# Designing a nanobody against UPF0235 protein DCY54_05825

The target is the Chlamydiota UPF0235 protein DCY54_05825: MTILVVKVTAQASHHSFVSWDQKMLRVRLKAAPEKGQANAALLIYLSRMLGIPRQAIEMTRGHTSRVKYLKIDGVSREALSERIEKSLSLESHQK

The starting binder is a nanobody: QVQLVESGGGLVQPGRSLRLSCAASGYTLSTQGLAWYRQAPGKQRELVASISTYGLALYADSVKGRFTISRDNGKNTVYLQMNSLKPEDTAVYYCNVIAYNYWGQGTQVTVSS

Predicted structure:
Amino acid sequence: MTILVVKVTAQASHHSFVSWDQKMLRVRLKAAPEKGQANAALLIYLSRMLGIPRQAIEMTRGHTSRVKYLKIDGVSREALSERIEKSLSLESHQK
Amino acid sequence: QVQLVESGGGLVQPGRSLRLSCAASGYTLSTQGLAWYRQAPGKQRELVASISTYGLALYADSVKGRFTISRDNGKNTVYLQMNSLKPEDTAVYYCNVIAYNYWGQGTQVTVSS
Repeated sequence: MTILVVKVTAQASHHSFVSWDQKMLRVRLKAAPEKGQANAALLIYLSRMLGIPRQAIEMTRGHTSRVKYLKIDGVSREALSERIEKSLSLESHQK
Repeated sequence: QVQLVESGGGLVQPGRSLRLSCAASGYTLSTQGLAWYRQAPGKQRELVASISTYGLALYADSVKGRFTISRDNGKNTVYLQMNSLKPEDTAVYYCNVIAYNYWGQGTQVTVSS
């Protein structure tokens, strides 16, 4: 079980990974700032980008905050960091 | 209507290979993460492999080095190449869109002498 800390900026033009400093992943979401919509969009987006089943990702804290705490099953911290880094690199080439 | 159809299952001897396919209709897979799960009789369904929208793969320990997940977005299809099959790989294999609850009907794989 691994904890991922994510800072979310809502109402962006597109979903994107912005930066990763080994402790916090910053993302932009194309979602309304209403908390339920942004939270749901975040989990779907992370599942898609990281290749992690949606059911393996649980928001444990930060439901009403821009900073979210996610419990991730089945992926080590090292593997998670690698996947985030690869996703950032691949996203920049897809522009 | 979303429909996922698995194919490529069968009866094979230990050590042989099979390639499973999952084709989607009514839904575009190219922006999605995809997975293969399996369920043996009397056991819970378990993740075998997943692949991100960018092609990042994740494997169960029991299949690492033997199975390869891949995708062909042009054919709207995900694959599971299963090499060096063992009797314990016997199960019904299901494909799934990992961010949602879309499942196929399954394809049976039986590995037996």

Nothing here is measured in a lab: every structure and every effect on binding is a computed prediction. Residues are numbered sequentially along each chain, not by an antibody scheme.

The starting design straddles the target's G51–P53 loop and neighboring helices. Binder S50, in CDR2, hydrogen-bonds to the backbone of target G51, while binder Y54 and L56 reach the helix carrying target K86 and L90. Binder T31 and T53 bond to target R48 through their backbones. In CDR3, I98 lies along the loop, and A99 and Y100 cover target I44. Each candidate mutates the running best, initially this design.

1. L58F replaces a CDR2 leucine that touches target V75. Predicted affinity stays about the same, and the mutation is not kept. The ring meets target L50, G51 and R83, but binder L56 and A57 lose contacts with R83, so gains and losses may cancel.

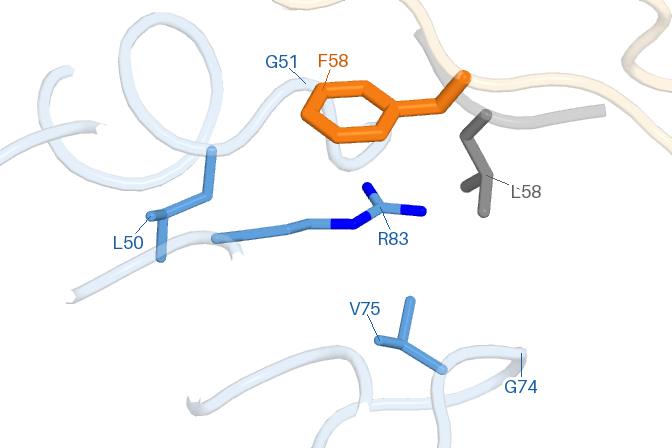
L58F near target L50, G51, V75 and R83, with the old side chain gray, the new one orange and target residues blue. These views use one predicted model apiece and draw its polar contacts as dashes; some don't hold up in repeat predictions, and the text doesn't count them.

2. L56D and Y100Q replace a leucine lying against target R83 and K86 and a tyrosine covering target I44. The variant is expected to bind far more weakly than the running best. It cannot be placed reliably on the target. Losing nonpolar surface at two sites may outweigh any attraction between aspartate and the basic residues.

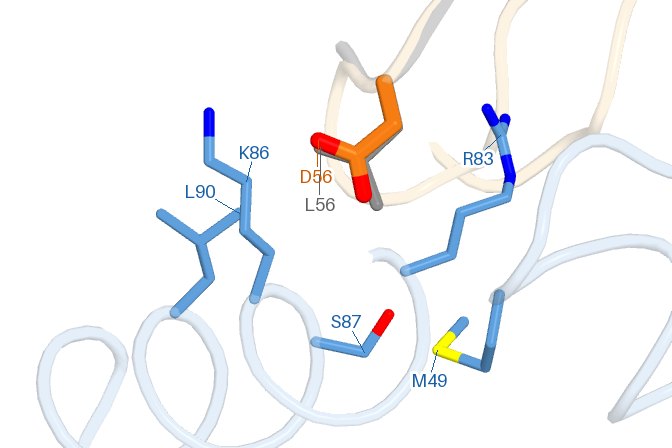
L56D laid onto the earlier design's pose, beside target R83, K86 and L90.

3. S50F and L58I change the serine bonded to target G51 and the leucine beside target V75. As far as predicted binding goes, the pair is highly detrimental. No dependable arrangement emerges. Phenylalanine cannot make serine's hydrogen bond and may crowd the loop, though L58I could share the blame.

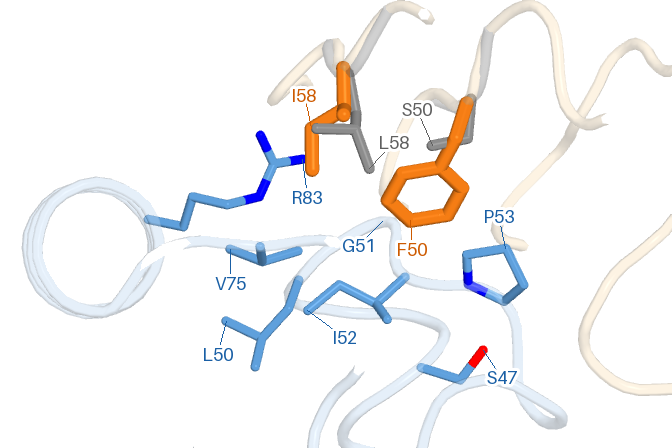
S50F and L58I overlaid on the earlier pose, near target G51, P53 and V75.

4. Y54W and L56I alter the tyrosine touching target M49, L90, E91 and Q94 and the leucine against target R83 and K86. Modelled binding is worse than that of the running best. Tryptophan adds target S87, while position 56 loses its backbone hydrogen bond to R83. That loss, or the ring's bulk, may be responsible.

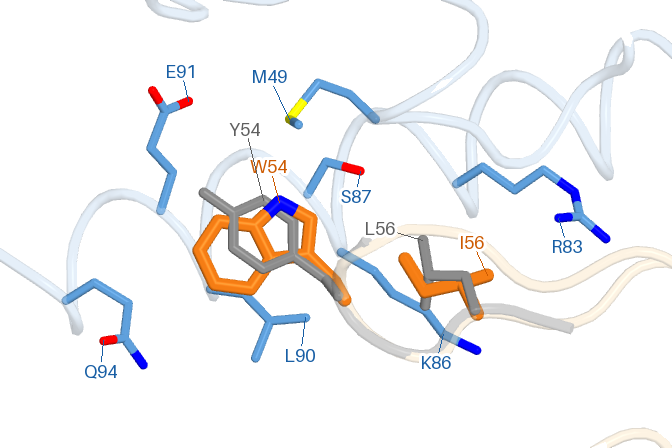
Y54W and L56I among target M49, R83, K86, S87 and L90.

5. S52A and A99V change small residues that rest on target L50 and I44, respectively. Predicted affinity drops sharply. The complex is too uncertain for contacts to explain why; either the missing hydroxyl or the added bulk in CDR3 could matter.

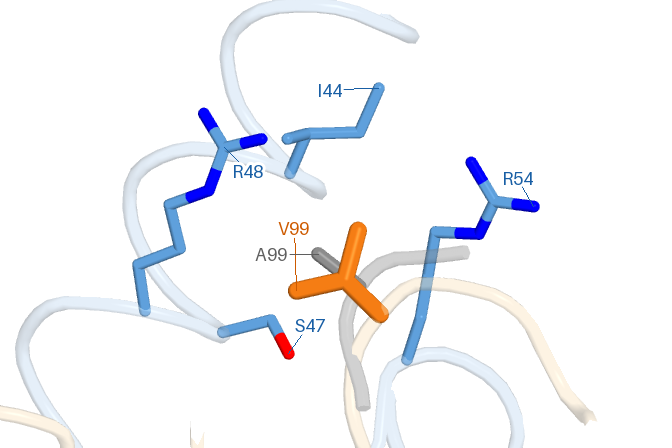
A99V near target I44, S47 and R48.

6. Y54L and L58F replace the tyrosine spanning target M49, L90, E91 and Q94 and the leucine at target V75. The variant is expected to bind more strongly and becomes the running best. Binder L54 nestles against target M49, S87 and L90, and F58 sits as in candidate 1. Since L58F alone is neutral, the gain points to Y54L, at least alongside F58. A compact aliphatic side chain probably fits this methionine and leucine patch better than a ring.

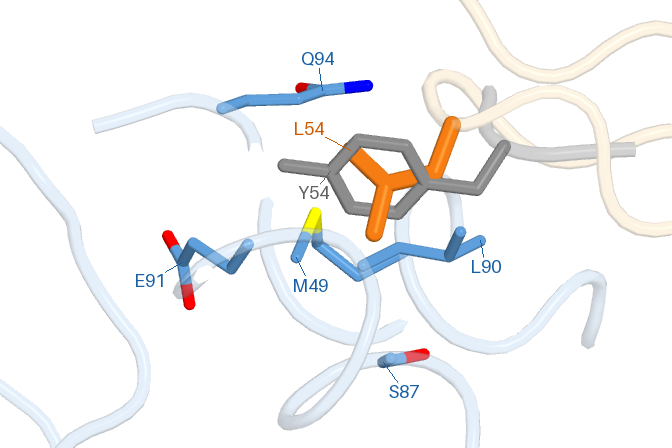
Y54L beside target M49, S87, L90, E91 and Q94.

7. T53V changes a CDR2 threonine that touches target R48 and M49 and shares a backbone hydrogen bond with R48. For predicted binding, the mutation is beneficial, and it is carried forward. Valine preserves those contacts, and binder Q32 gains a hydrogen bond to R48. Swapping a hydroxyl for a methyl keeps the shape and plausibly suits the methionine and the arginine's hydrocarbon stem.

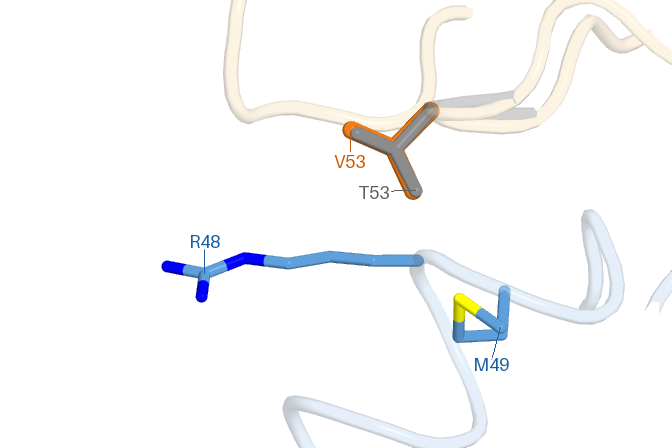
T53V beside target R48 and M49.

8. Q32N shortens the CDR1 glutamine now bonded to target R48. Computed binding is worse than that of the running best, so Q32 stays. Asparagine only grazes the arginine, suggesting that the same amide, one methylene shorter, cannot reach it properly.

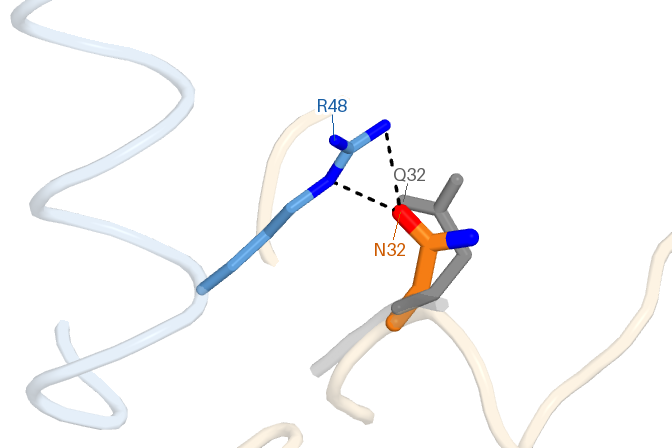
Q32N with target R48.

9. L54Y and F58M replace the leucine on target M49, S87 and L90 and the ring on target L50, G51 and R83. Predicted affinity goes down. Tyrosine trades target S87 for E91, methionine shifts to target V75, and binder Q32 loses its bond to target R48. This fits a preference for leucine at 54, although the mutations are not separated.

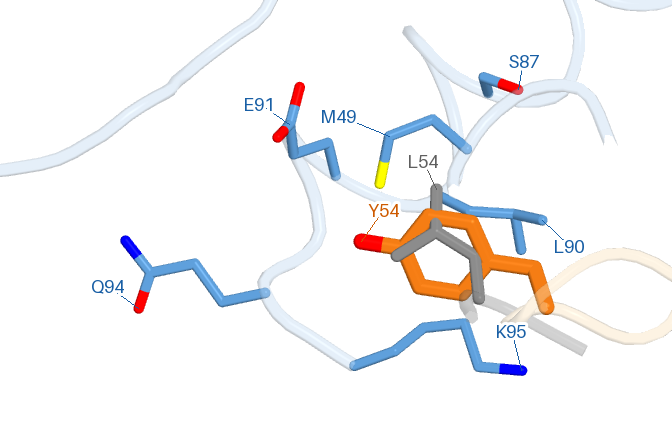
L54Y near target M49, S87, L90 and E91.

10. L54K and F58G change the same two residues, which cover the target's M49 patch and G51 region. The variant is predicted to bind far more weakly than the running best. Lysine retains only target M49, and glycine hardly reaches target R83. A charge on a nonpolar patch and the space left by the ring are both plausible costs.

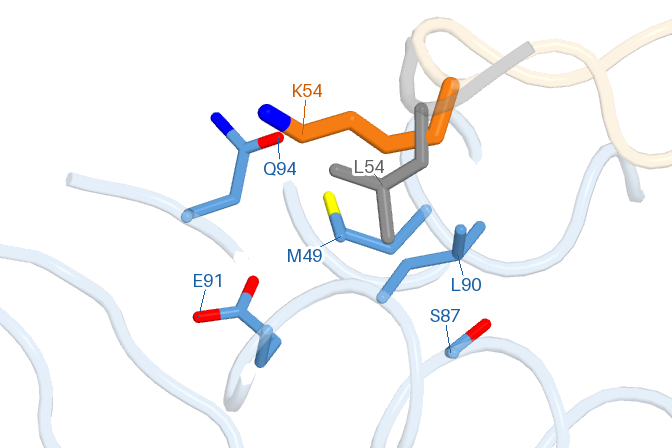
L54K near target M49, S87 and L90.

11. T31N and S50R alter a threonine now just brushing target R48 and the serine bonded to target G51. As far as modelled binding goes, the pair is severely detrimental. The binder's placement becomes uncertain. As in candidate 3, a large residue at 50 may not fit against the loop, though neither candidate isolates that change.

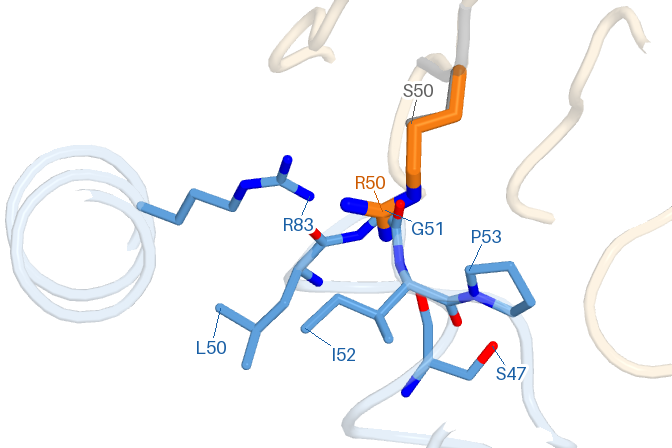
S50R superimposed on the earlier pose, near target L50, G51 and P53.

12. Q32E and I98L change the glutamine bonded to target R48 and the isoleucine along target G51, I52 and P53. Predicted binding is better than that of the running best, and both are kept. Glutamate forms a salt bridge with R48, and binder T31 regains its backbone bond there. Leucine keeps the loop contacts and the backbone bond to target R54. Adding negative charge at glutamine's length is the visible explanation, but leucine may also contribute.

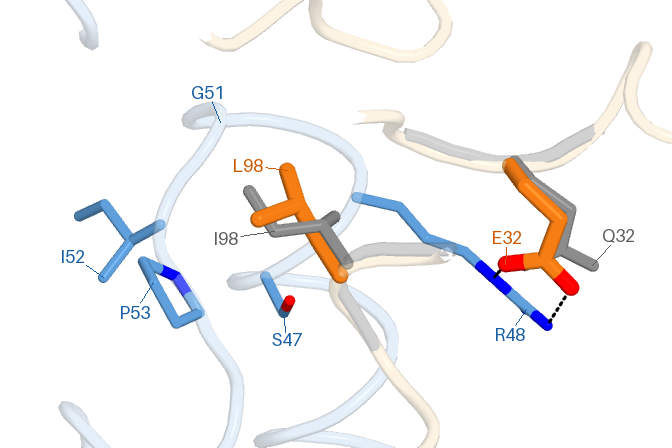
Q32E and I98L with target R48, G51, I52 and P53.

13. T31G and L56Y replace the threonine whose backbone bonds to target R48 and the leucine now against target K86 and L90. Predicted affinity falls. Tyrosine keeps both contacts and adds a hydrogen bond to the K86 backbone, but glycine loses the R48 bond. A more flexible CDR1 may cost more than the new bond returns.

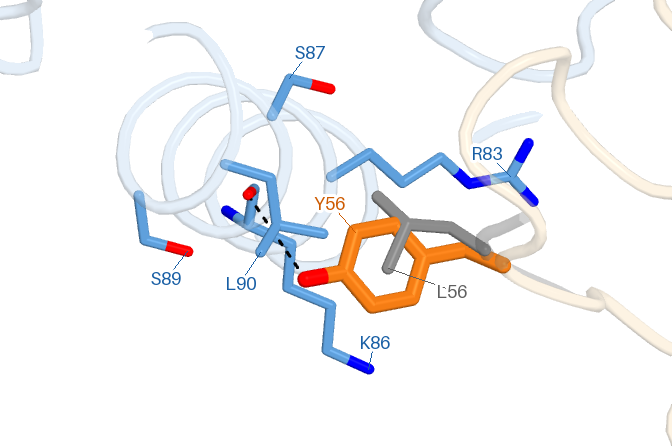
L56Y near target R83, K86 and L90.

14. V53Y and L98I change the valine on target R48 and M49 and the leucine along the target's loop. The variant is expected to bind more weakly than the running best. Both positions keep their contacts, and I98 adds a backbone bond to target S47. However, binder T31 loses its R48 bond and binder S52 leaves M49, perhaps because the bulky tyrosine displaces its neighbors.

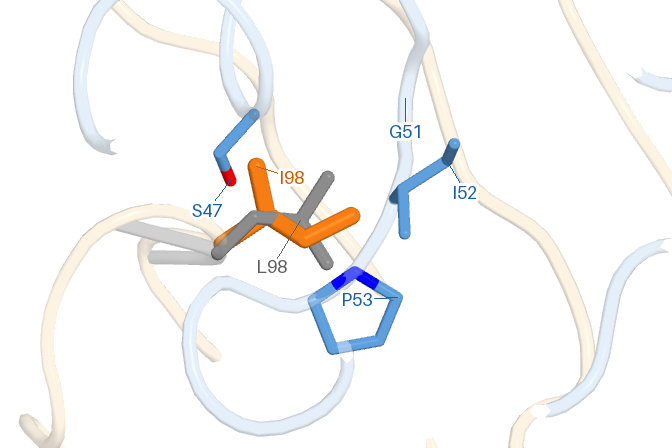
L98I beside target S47, G51, I52 and P53.

15. L56T and F58D replace the leucine on target K86 and L90 and the ring on target G51 and R83. For computed binding, the pair is detrimental. Aspartate forms a salt bridge with R83, but threonine scarcely reaches the leucine's partners. The new charge pair apparently cannot repay the lost nonpolar contact.

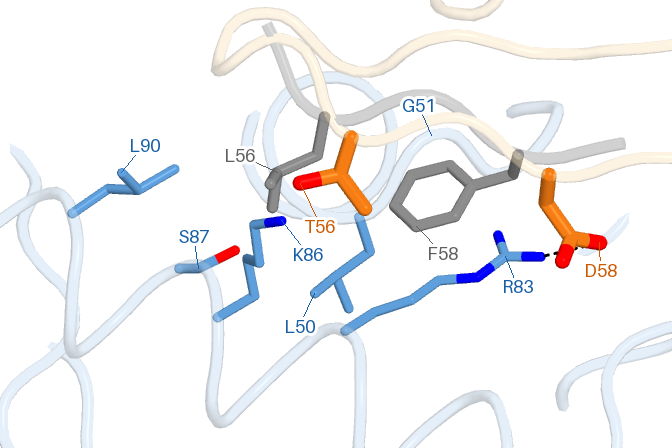
L56T and F58D among target G51, R83, K86 and L90.

16. F58L and L98V shrink the residues covering target G51 and R83 and the target's G51–P53 loop. Predicted binding is far worse than that of the running best. Leucine only skims target V75 and R83, while valine gains target S47 but gives up G51 and I52. Because leucine at 58 matches phenylalanine in candidate 1, the likely cause is the shorter residue at 98, or uncovering G51 from both positions at once.

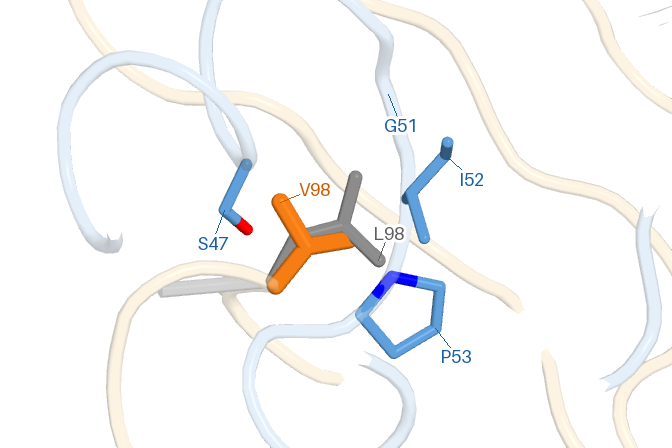
L98V beside target S47, G51, I52 and P53.

The best design overall is candidate 12, which carries Q32E, T53V, Y54L, L58F and I98L and is predicted to bind far better than the start, with a confidently modelled interface.

Its sequence is: QVQLVESGGGLVQPGRSLRLSCAASGYTLSTEGLAWYRQAPGKQRELVASISVLGLAFYADSVKGRFTISRDNGKNTVYLQMNSLKPEDTAVYYCNVLAYNYWGQGTQVTVSS

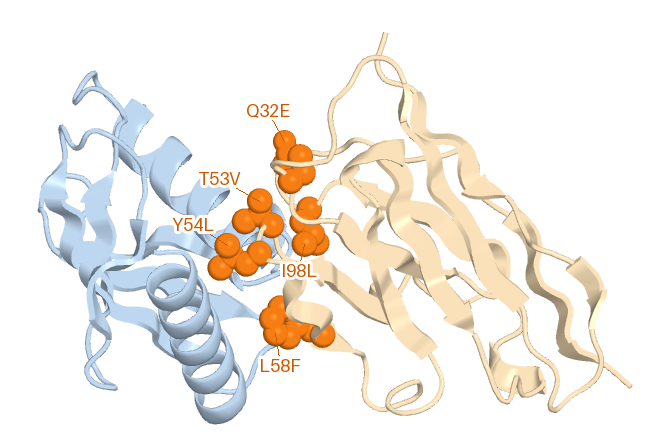
The final complex, with the target pale blue, the binder pale orange and side chains that differ from the start as orange spheres.

The predictions favor a binder that surrounds target R48 and covers the nearby nonpolar surface. At R48, they favor a long acidic side chain at binder position 32, valine at 53, and backbone hydrogen bonds from 31 and 53. Binder Y100 also bonds to that arginine in the final model and, with A99, covers target I44. Leucines at binder 54 and 56 suit the patch around target M49, K86 and L90. The target's G51–P53 loop is best served by a small hydrogen-bonding serine at 50, leucine at 98 and a large nonpolar residue such as phenylalanine at 58.

The predictions disfavor shortening binder residue 32. On the less certain evidence of paired mutations, they also argue against bulk at 50 or 53, rings or lysine at 54, short polar residues at 56, glycine at 31, glycine or aspartate at 58, and valine at 98. An added hydrogen bond or salt bridge is not expected to help when established contacts are lost along with it.